The target is a bacterial plasmid stabilization system protein, with this sequence: MYKLDISKKAFDFIKNLQAKQFKQVQIAILELLKNPTPHDSKALVNYPNLFRKDIGEYRVVYRYDTEVVYIMLVDKRNDDEIYKQLKRLS

The starting design was a 64-residue minibinder: QKAPDKEAQVKVFEYLANGGTKKKKKYFSKKEIEELVDAASTDEEKFDKLANRLYNKVKADFNQ

Co-folded model of the target and the binder:
């Protein structure tokens, strides 16, 4: 089972969700600790070491190594917004 | 009595997400973490109960 690392930005985002959405996103992230490569996860086009998983209206962007899953961003499912935030990190 | 499920779930998640970065104390054993994660995918009611139980363990340390 992988350890969890979550960026402050991602945690702050999910913490502000309504209770139902927070729980759904939390559960999906915890499932990545068991298997970081589920069938519904896909690599990002311009970031081959980053993956995405969609949960309802939200998208989780993450990476992992042999021990840790790193949750980097969580935001609404909007390709333009996610890539805009990733450019800021680069 | 006024701790909604979300409050407990947020606090437990914060401790999980830090991966024990609060190096002085491990609030949750490996077994407790594994049980919580397994419940998340299999039994939502059990997940809620476990999150509340774990929150109560750390709540004493979160005293103001």
């Amino acid at each position: 089972m992988y350890k969890l690392d979550i960026s402050k930005k991602a945690f702050d985002f999910i913490k502000n969700l309504q209770a139902k959405q927070f729980k759904q996103v939390q559960i999906a992230i915890l499932e990545l600790l068991k298997n970081p490569t589920p069938h519904d996860s896909k690599a990002l086009v311009n970031y081959p070491n980053l993956f995405r998983k969609d949960i309802g209206e939200y998208r989780v962007v993450y990476r992992y190594d042999t021990e840790v899953v790193y949750i980097m961003l969580v935001d609404k499912r909007n390709d333009d917004e996610i890539y805009k935030q990733l450019k800021r990190l680069s | 009595q006024k701790a909604p499920d979300k409050e407990a779930q947020v606090k437990v998640f914060e401790y999980l997400a830090n991966g024990g970065t609060k190096k002085k104390k491990k609030y949750f054993s490996k077994k407790e973490i594994e049980e919580l994660v397994d419940a998340a995918s299999t039994d939502e009611e059990k997940f809620d109960k476990l999150a509340n139980r774990l929150y109560n363990k750390v709540k004493a340390d979160f005293n103001q």

All structures and outcomes here were computed, and none was confirmed by experiment.

The first design put leucine in place of Gly20, a binder loop residue with no lasting hold on the target. The result was a large predicted gain. Leu20 lay against the target's Ile6 and Phe11, and the binder's Asn18 formed a backbone hydrogen bond with target Leu4. Covering that hydrophobic patch probably helped, and this design became the template.

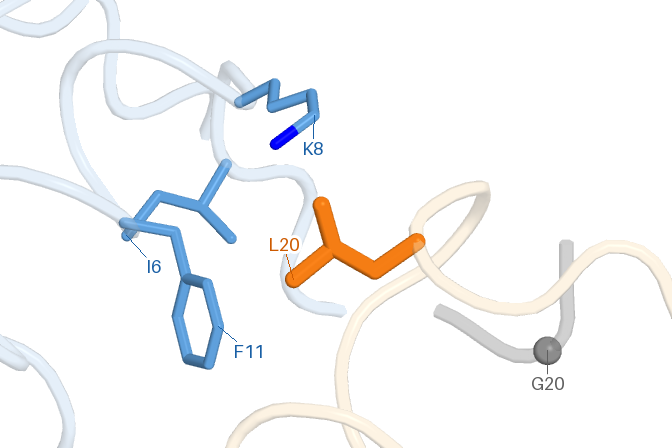
Leucine in place of Gly20 near target Ile6, Lys8 and Phe11, with the old side chain gray, the new one orange and target residues blue. Dashes in these pictures mark polar contacts in a single prediction; the text counts only contacts that most of the models share.

Next came arginine in place of Ser41, which touched target Glu31, and tryptophan in place of Asp48, which formed a salt bridge with target Lys23. This design was a far poorer predicted binder. It had no reliable placement on the target, so crowding and the loss of a charge pair were only possible explanations.

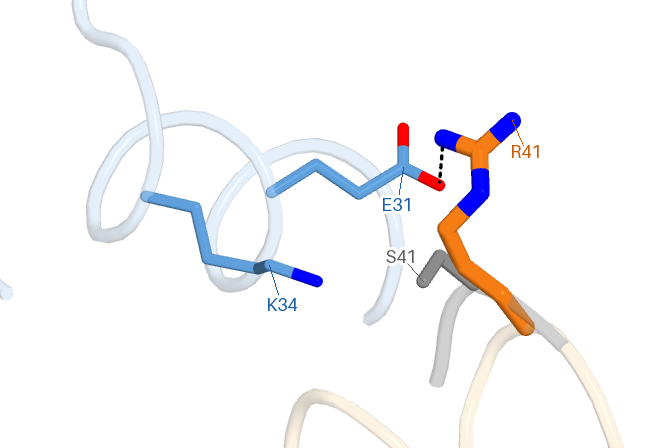
Arginine in place of Ser41, with target Glu31 and Lys34.

Another design had valine in place of both Gln1, which had no regular contact, and Leu20, which rested on target Ile6 and Phe11. It was predicted to bind more weakly. Val1 only grazed target Lys23, while Val20 kept leucine's partners. The shorter side chain may have covered them less well, but the contacts did not explain the loss.

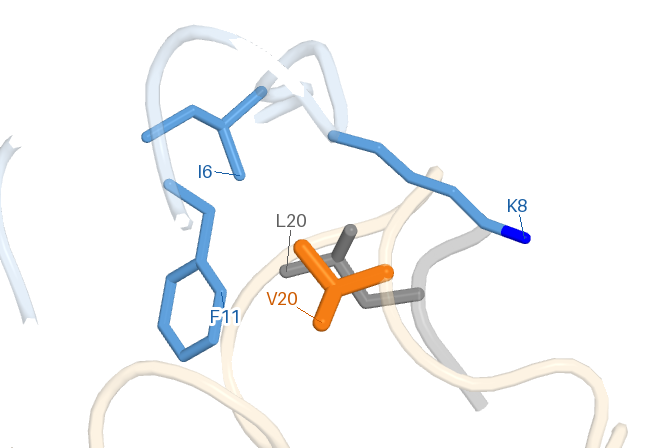
Valine in place of Leu20, with target Ile6, Lys8 and Phe11.

Valine was then tried in place of Ala40, which sat against target Ile27 and Leu30, and in place of Asp48, the partner of target Lys23. A large predicted loss followed. Val40 kept its neighbors, but Val48 could not form the salt bridge, and the binder's Asp38 lost its own bridge to target Lys34. Lost charge pairs or extra bulk at position 40 could have been responsible.

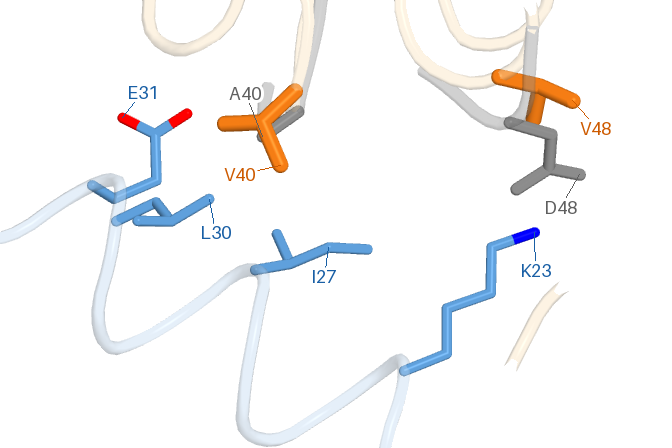
Valine in place of Ala40 and Asp48, with target Lys23, Ile27, Leu30 and Glu31.

The following design had isoleucine in place of Glu14, which touched target Phe11, and arginine in place of Val37, which nestled among target Met1, Leu30 and Lys34. Predicted binding was much weaker, and no dependable complex emerged. A long, positive side chain plausibly suited a largely hydrophobic site beside a lysine poorly, though arginine was not tested alone.

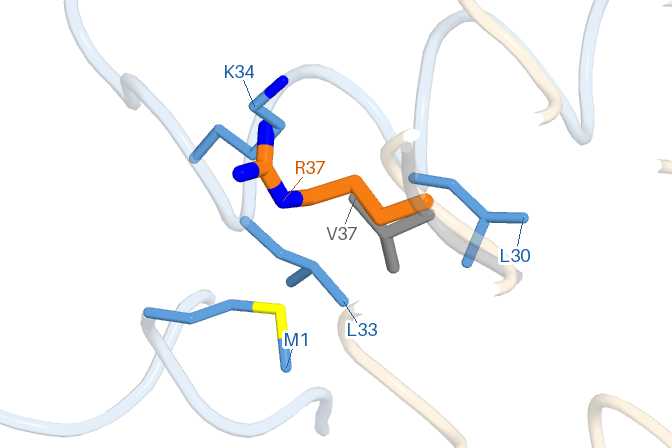
Arginine in place of Val37, laid onto the earlier pose, with target Met1, Leu30, Leu33 and Lys34.

On the binder's first helix, leucine went in place of Gln9 and glutamate in place of Val10. Gln9 had touched target Phe22 and hydrogen-bonded through its backbone to Gln26, while Val10 had touched target Phe11, Lys15 and Phe22. The pair made a better predicted binder. Leu9 kept those contacts and added target Lys23, and Glu10 stayed against Lys15 and Phe22. Elsewhere, the binder's Leu16 reached target Leu30. Better hydrophobic packing and a negative charge near a lysine may both have contributed, and both mutations entered the template.

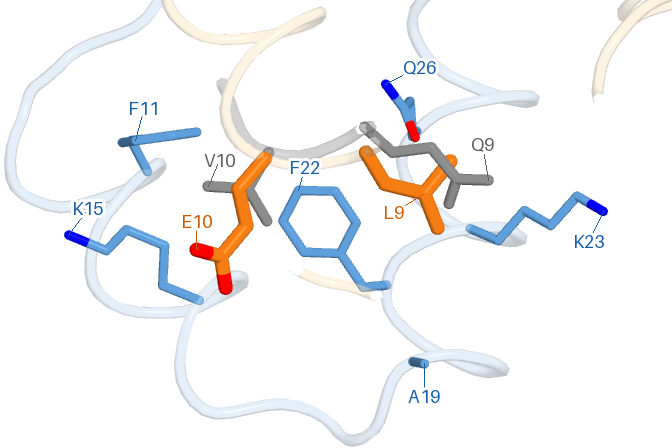
Leucine in place of Gln9 and glutamate in place of Val10, with target Lys15, Phe22, Lys23 and Gln26.

Tyrosine in place of Glu34 changed a residue of the binder's second helix that leaned on target Met1. Predicted binding was essentially unchanged, and the template stayed. Tyr34 touched the same methionine, suggesting that this position cared little whether it was acidic or aromatic.

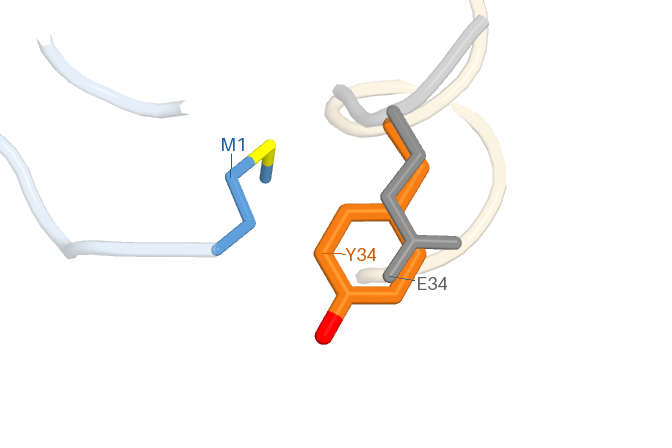
Tyrosine in place of Glu34, with target Met1.

The next design restored glutamine in place of Leu9, which lay on target Phe22 and Lys23, and put proline in place of Asn18, whose backbone bonded to target Leu4. This was a predicted loss. Gln9 kept the same partners, but Pro18 only brushed Leu4. Proline restricts the backbone and has no amide hydrogen, which could explain the missing bond, although the more polar residue at position 9 may also have mattered.

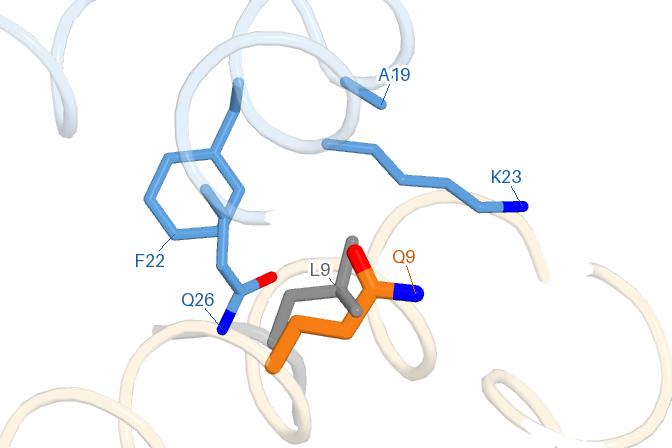
Glutamine in place of Leu9, with target Ala19, Phe22, Lys23 and Gln26.

Methionine in place of Leu9, at that same site, was paired with glutamate in place of Ala17, a loop residue resting on target Leu4. The design was predicted to bind far more weakly. Met9 preserved leucine's contacts, whereas Glu17 hardly reached Leu4. A charge facing the hydrophobic strand seemed the likelier cause, though it was not isolated.

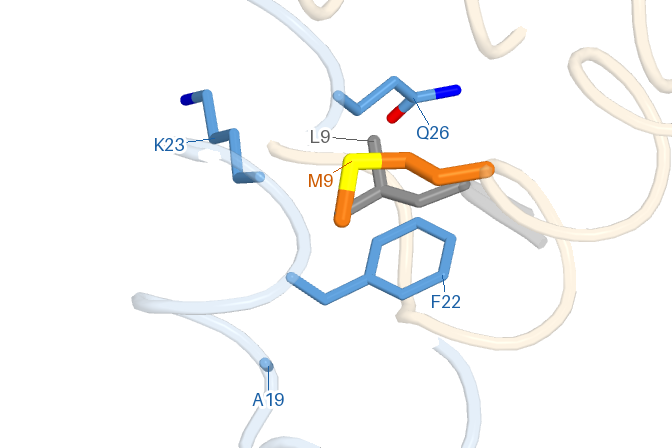
Methionine in place of Leu9, with target Ala19, Phe22, Lys23 and Gln26.

Then came alanine in place of Leu9 and valine in place of Glu10, residues that shared target Phe22 and touched Lys23 and Lys15, respectively. Together they gave a large predicted loss. Both replacements still met Phe22, but neither reached its lysine, and the binder's Leu16 left target Leu30. The shorter side chains probably covered too little of this surface.

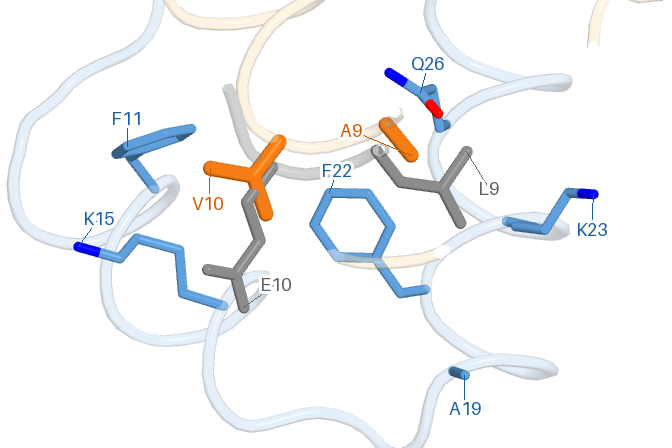
Alanine in place of Leu9 and valine in place of Glu10, with target Lys15, Phe22, Lys23 and Gln26.

On the binder's third helix, methionine was tried in place of Phe47, which lay across target Lys23, Ile27 and Leu30. It made a poorer predicted binder. Met47 touched target Gln26 and Ile27 but missed Lys23 and Leu30, so the broad, rigid ring apparently spanned this helix face better.

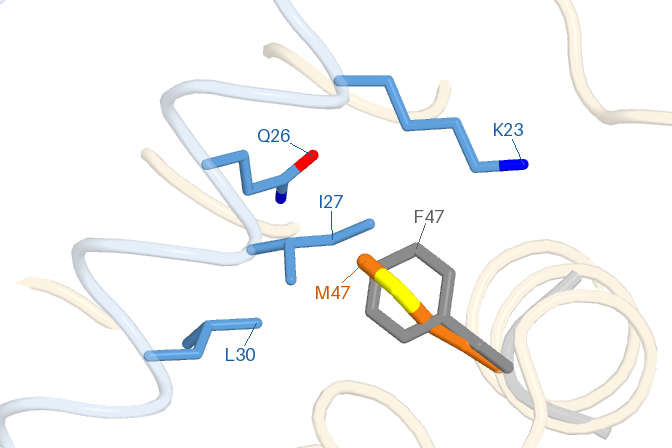
Methionine in place of Phe47, with target Lys23, Gln26, Ile27 and Leu30.

Another single mutation put arginine in place of Lys6, which hydrogen-bonded to the backbone of target Lys15 and Leu17 and touched Lys15 and Ala19. The predicted loss was large. Yet Arg6 kept all of this and added target Phe22, while the binder's Phe13 lost touch with target Ile14. The bulkier tip may have shifted the helix, but the contacts gave little account of so large an effect.

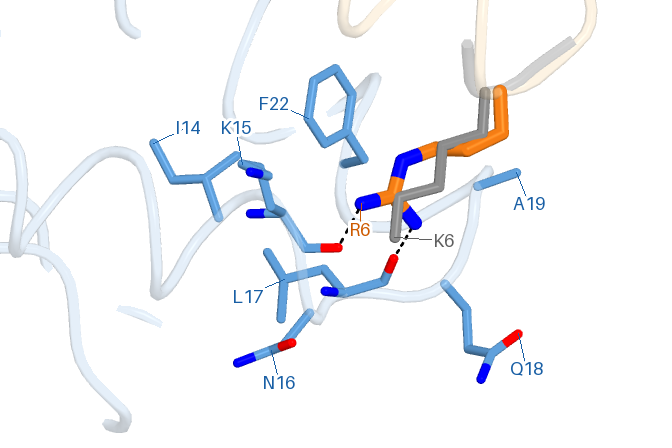
Arginine in place of Lys6, with target Lys15, Leu17, Ala19 and Phe22.

One design combined aspartate in place of Asn18, the backbone partner of target Leu4, with serine in place of Ala40, which touched target Ile27. It was predicted to bind much more weakly. Neither new residue stayed in contact, and the bridge from binder Asp38 to target Lys34 disappeared. Either mutation may have cost something by adding polarity beside hydrophobic residues.

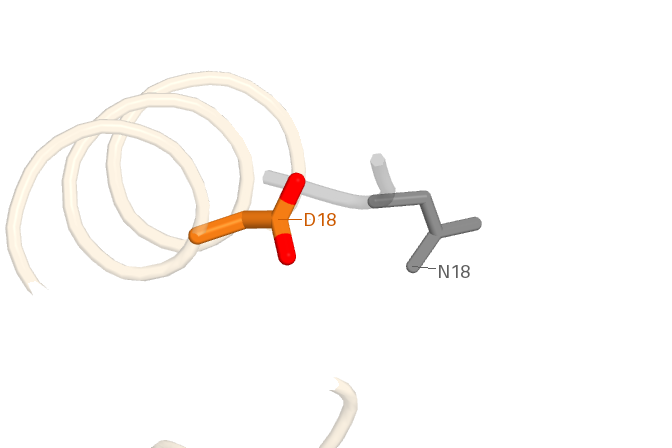
Aspartate in place of Asn18, with no target residue near enough to be drawn.

Tryptophan in place of Leu20, which covered target Ile6 and Phe11, came with glutamate in place of Asp48, which paired with target Lys23. The outcome was a far poorer predicted binder. Glu48 kept the salt bridge, but Trp20 found no stable contact, and the binder's Phe47 lost Lys23. The large ring may not have fitted where leucine did, though the longer acid could share the blame.

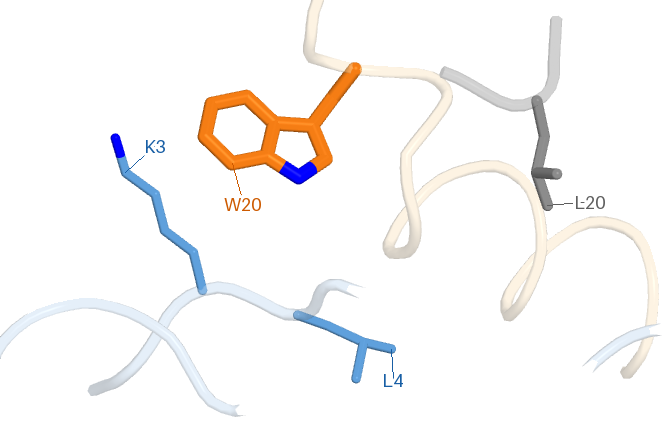
Tryptophan in place of Leu20, with target Lys3 and Leu4.

A further design put leucine in place of Phe13 and isoleucine in place of Val58. Phe13 had reached widely, to target Leu4, Ile6, Phe11, Ile14, Phe22, Gln26, Ile29 and Leu30, while Val58 lay outside the interface. This design was predicted to bind more tightly and became the template. Leu13 kept only Ile6, Phe11, Phe22 and Gln26, and Ile58 made no regular contact. The binder's Ala17 gained target Ile6 as Leu20 lost it. Leucine may have seated more easily, or isoleucine may have steadied the binder, but the contacts did not settle this.

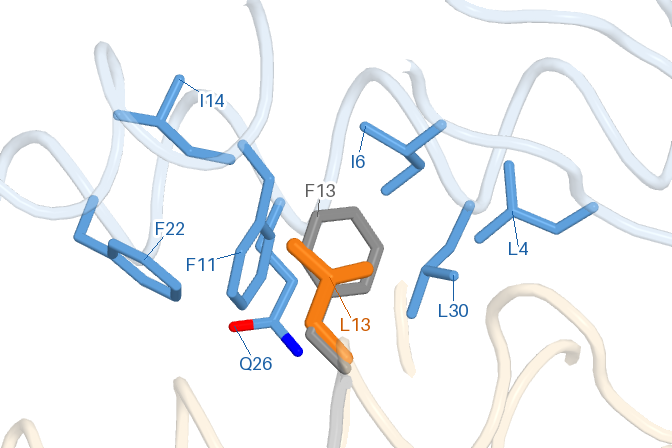
Leucine in place of Phe13, with target residues including Ile6, Phe11, Phe22 and Gln26.

Alanine was then tried by itself in place of Leu9, which now touched target Phe22, Lys23 and Gln26. Predicted binding weakened. Ala9 kept Phe22 and the backbone bond to Gln26 but lost the other packing, and the binder's Leu13 lost target Phe22 and Gln26. Leucine's bulk therefore seemed to support its neighbor's fit as well as its own.

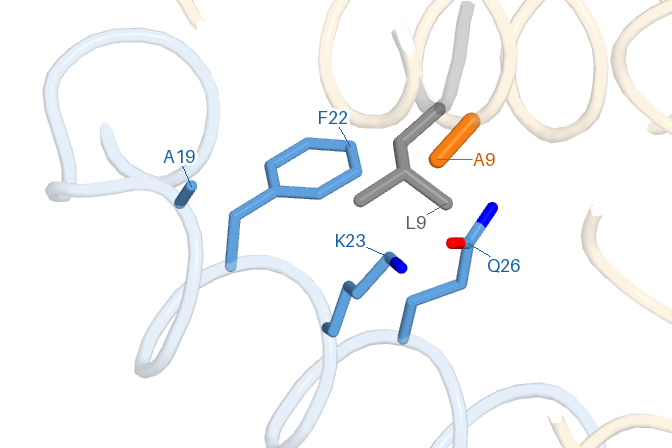
Alanine in place of Leu9, with target Ala19, Phe22, Lys23 and Gln26.

The best design overall carried Leu9, Glu10, Leu13, Leu20 and Ile58, and was a far better predicted binder than the start, with a confidently modelled interface. Its sequence was: QKAPDKEALEKVLEYLANGLTKKKKKYFSKKEIEELVDAASTDEEKFDKLANRLYNKIKADFNQ

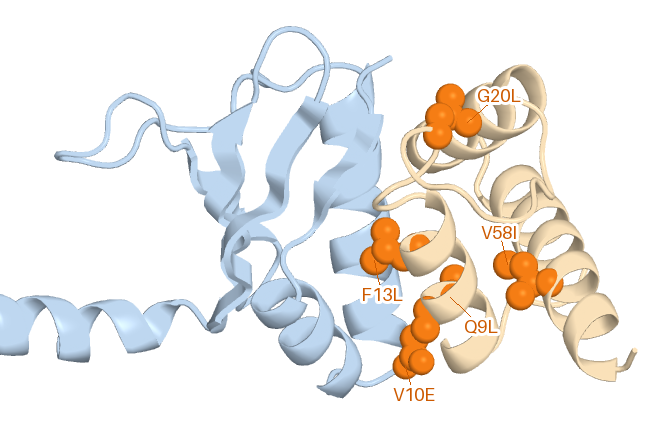
The final complex, with the target pale blue, the binder pale orange and the changed side chains as orange spheres.

For this target, the predictions favored a binder whose first helix laid medium-sized hydrophobic side chains, Leu9 and Leu13, over the surface around target Phe11, Phe22 and Gln26. They favored lysine over arginine at binder position 6, and the best design held glutamate at position 10, beside target Lys15. In the binder's loop, the best design kept a small Ala17 against target Leu4 and Ile6, and the backbone bond from Asn18 to Leu4. Leucine at position 20 brought a large predicted gain, although it had no persistent contact in the final complex.

Around target Leu30, the favored binder residues were nonpolar: Leu16, a compact Val37, a small Ala40 and an aromatic Phe47. The binder's Asp38 paired with target Lys34, and its Glu44 and Asp48 with target Lys23, while position 34 tolerated a change. The predictions argued against shrinking position 9 or giving up the ring at 47. With less certainty, since those mutations came in pairs, they also argued against charge at 17, 18 or 37, a bulkier residue at 20, 40 or 41, and removing the acid at 48.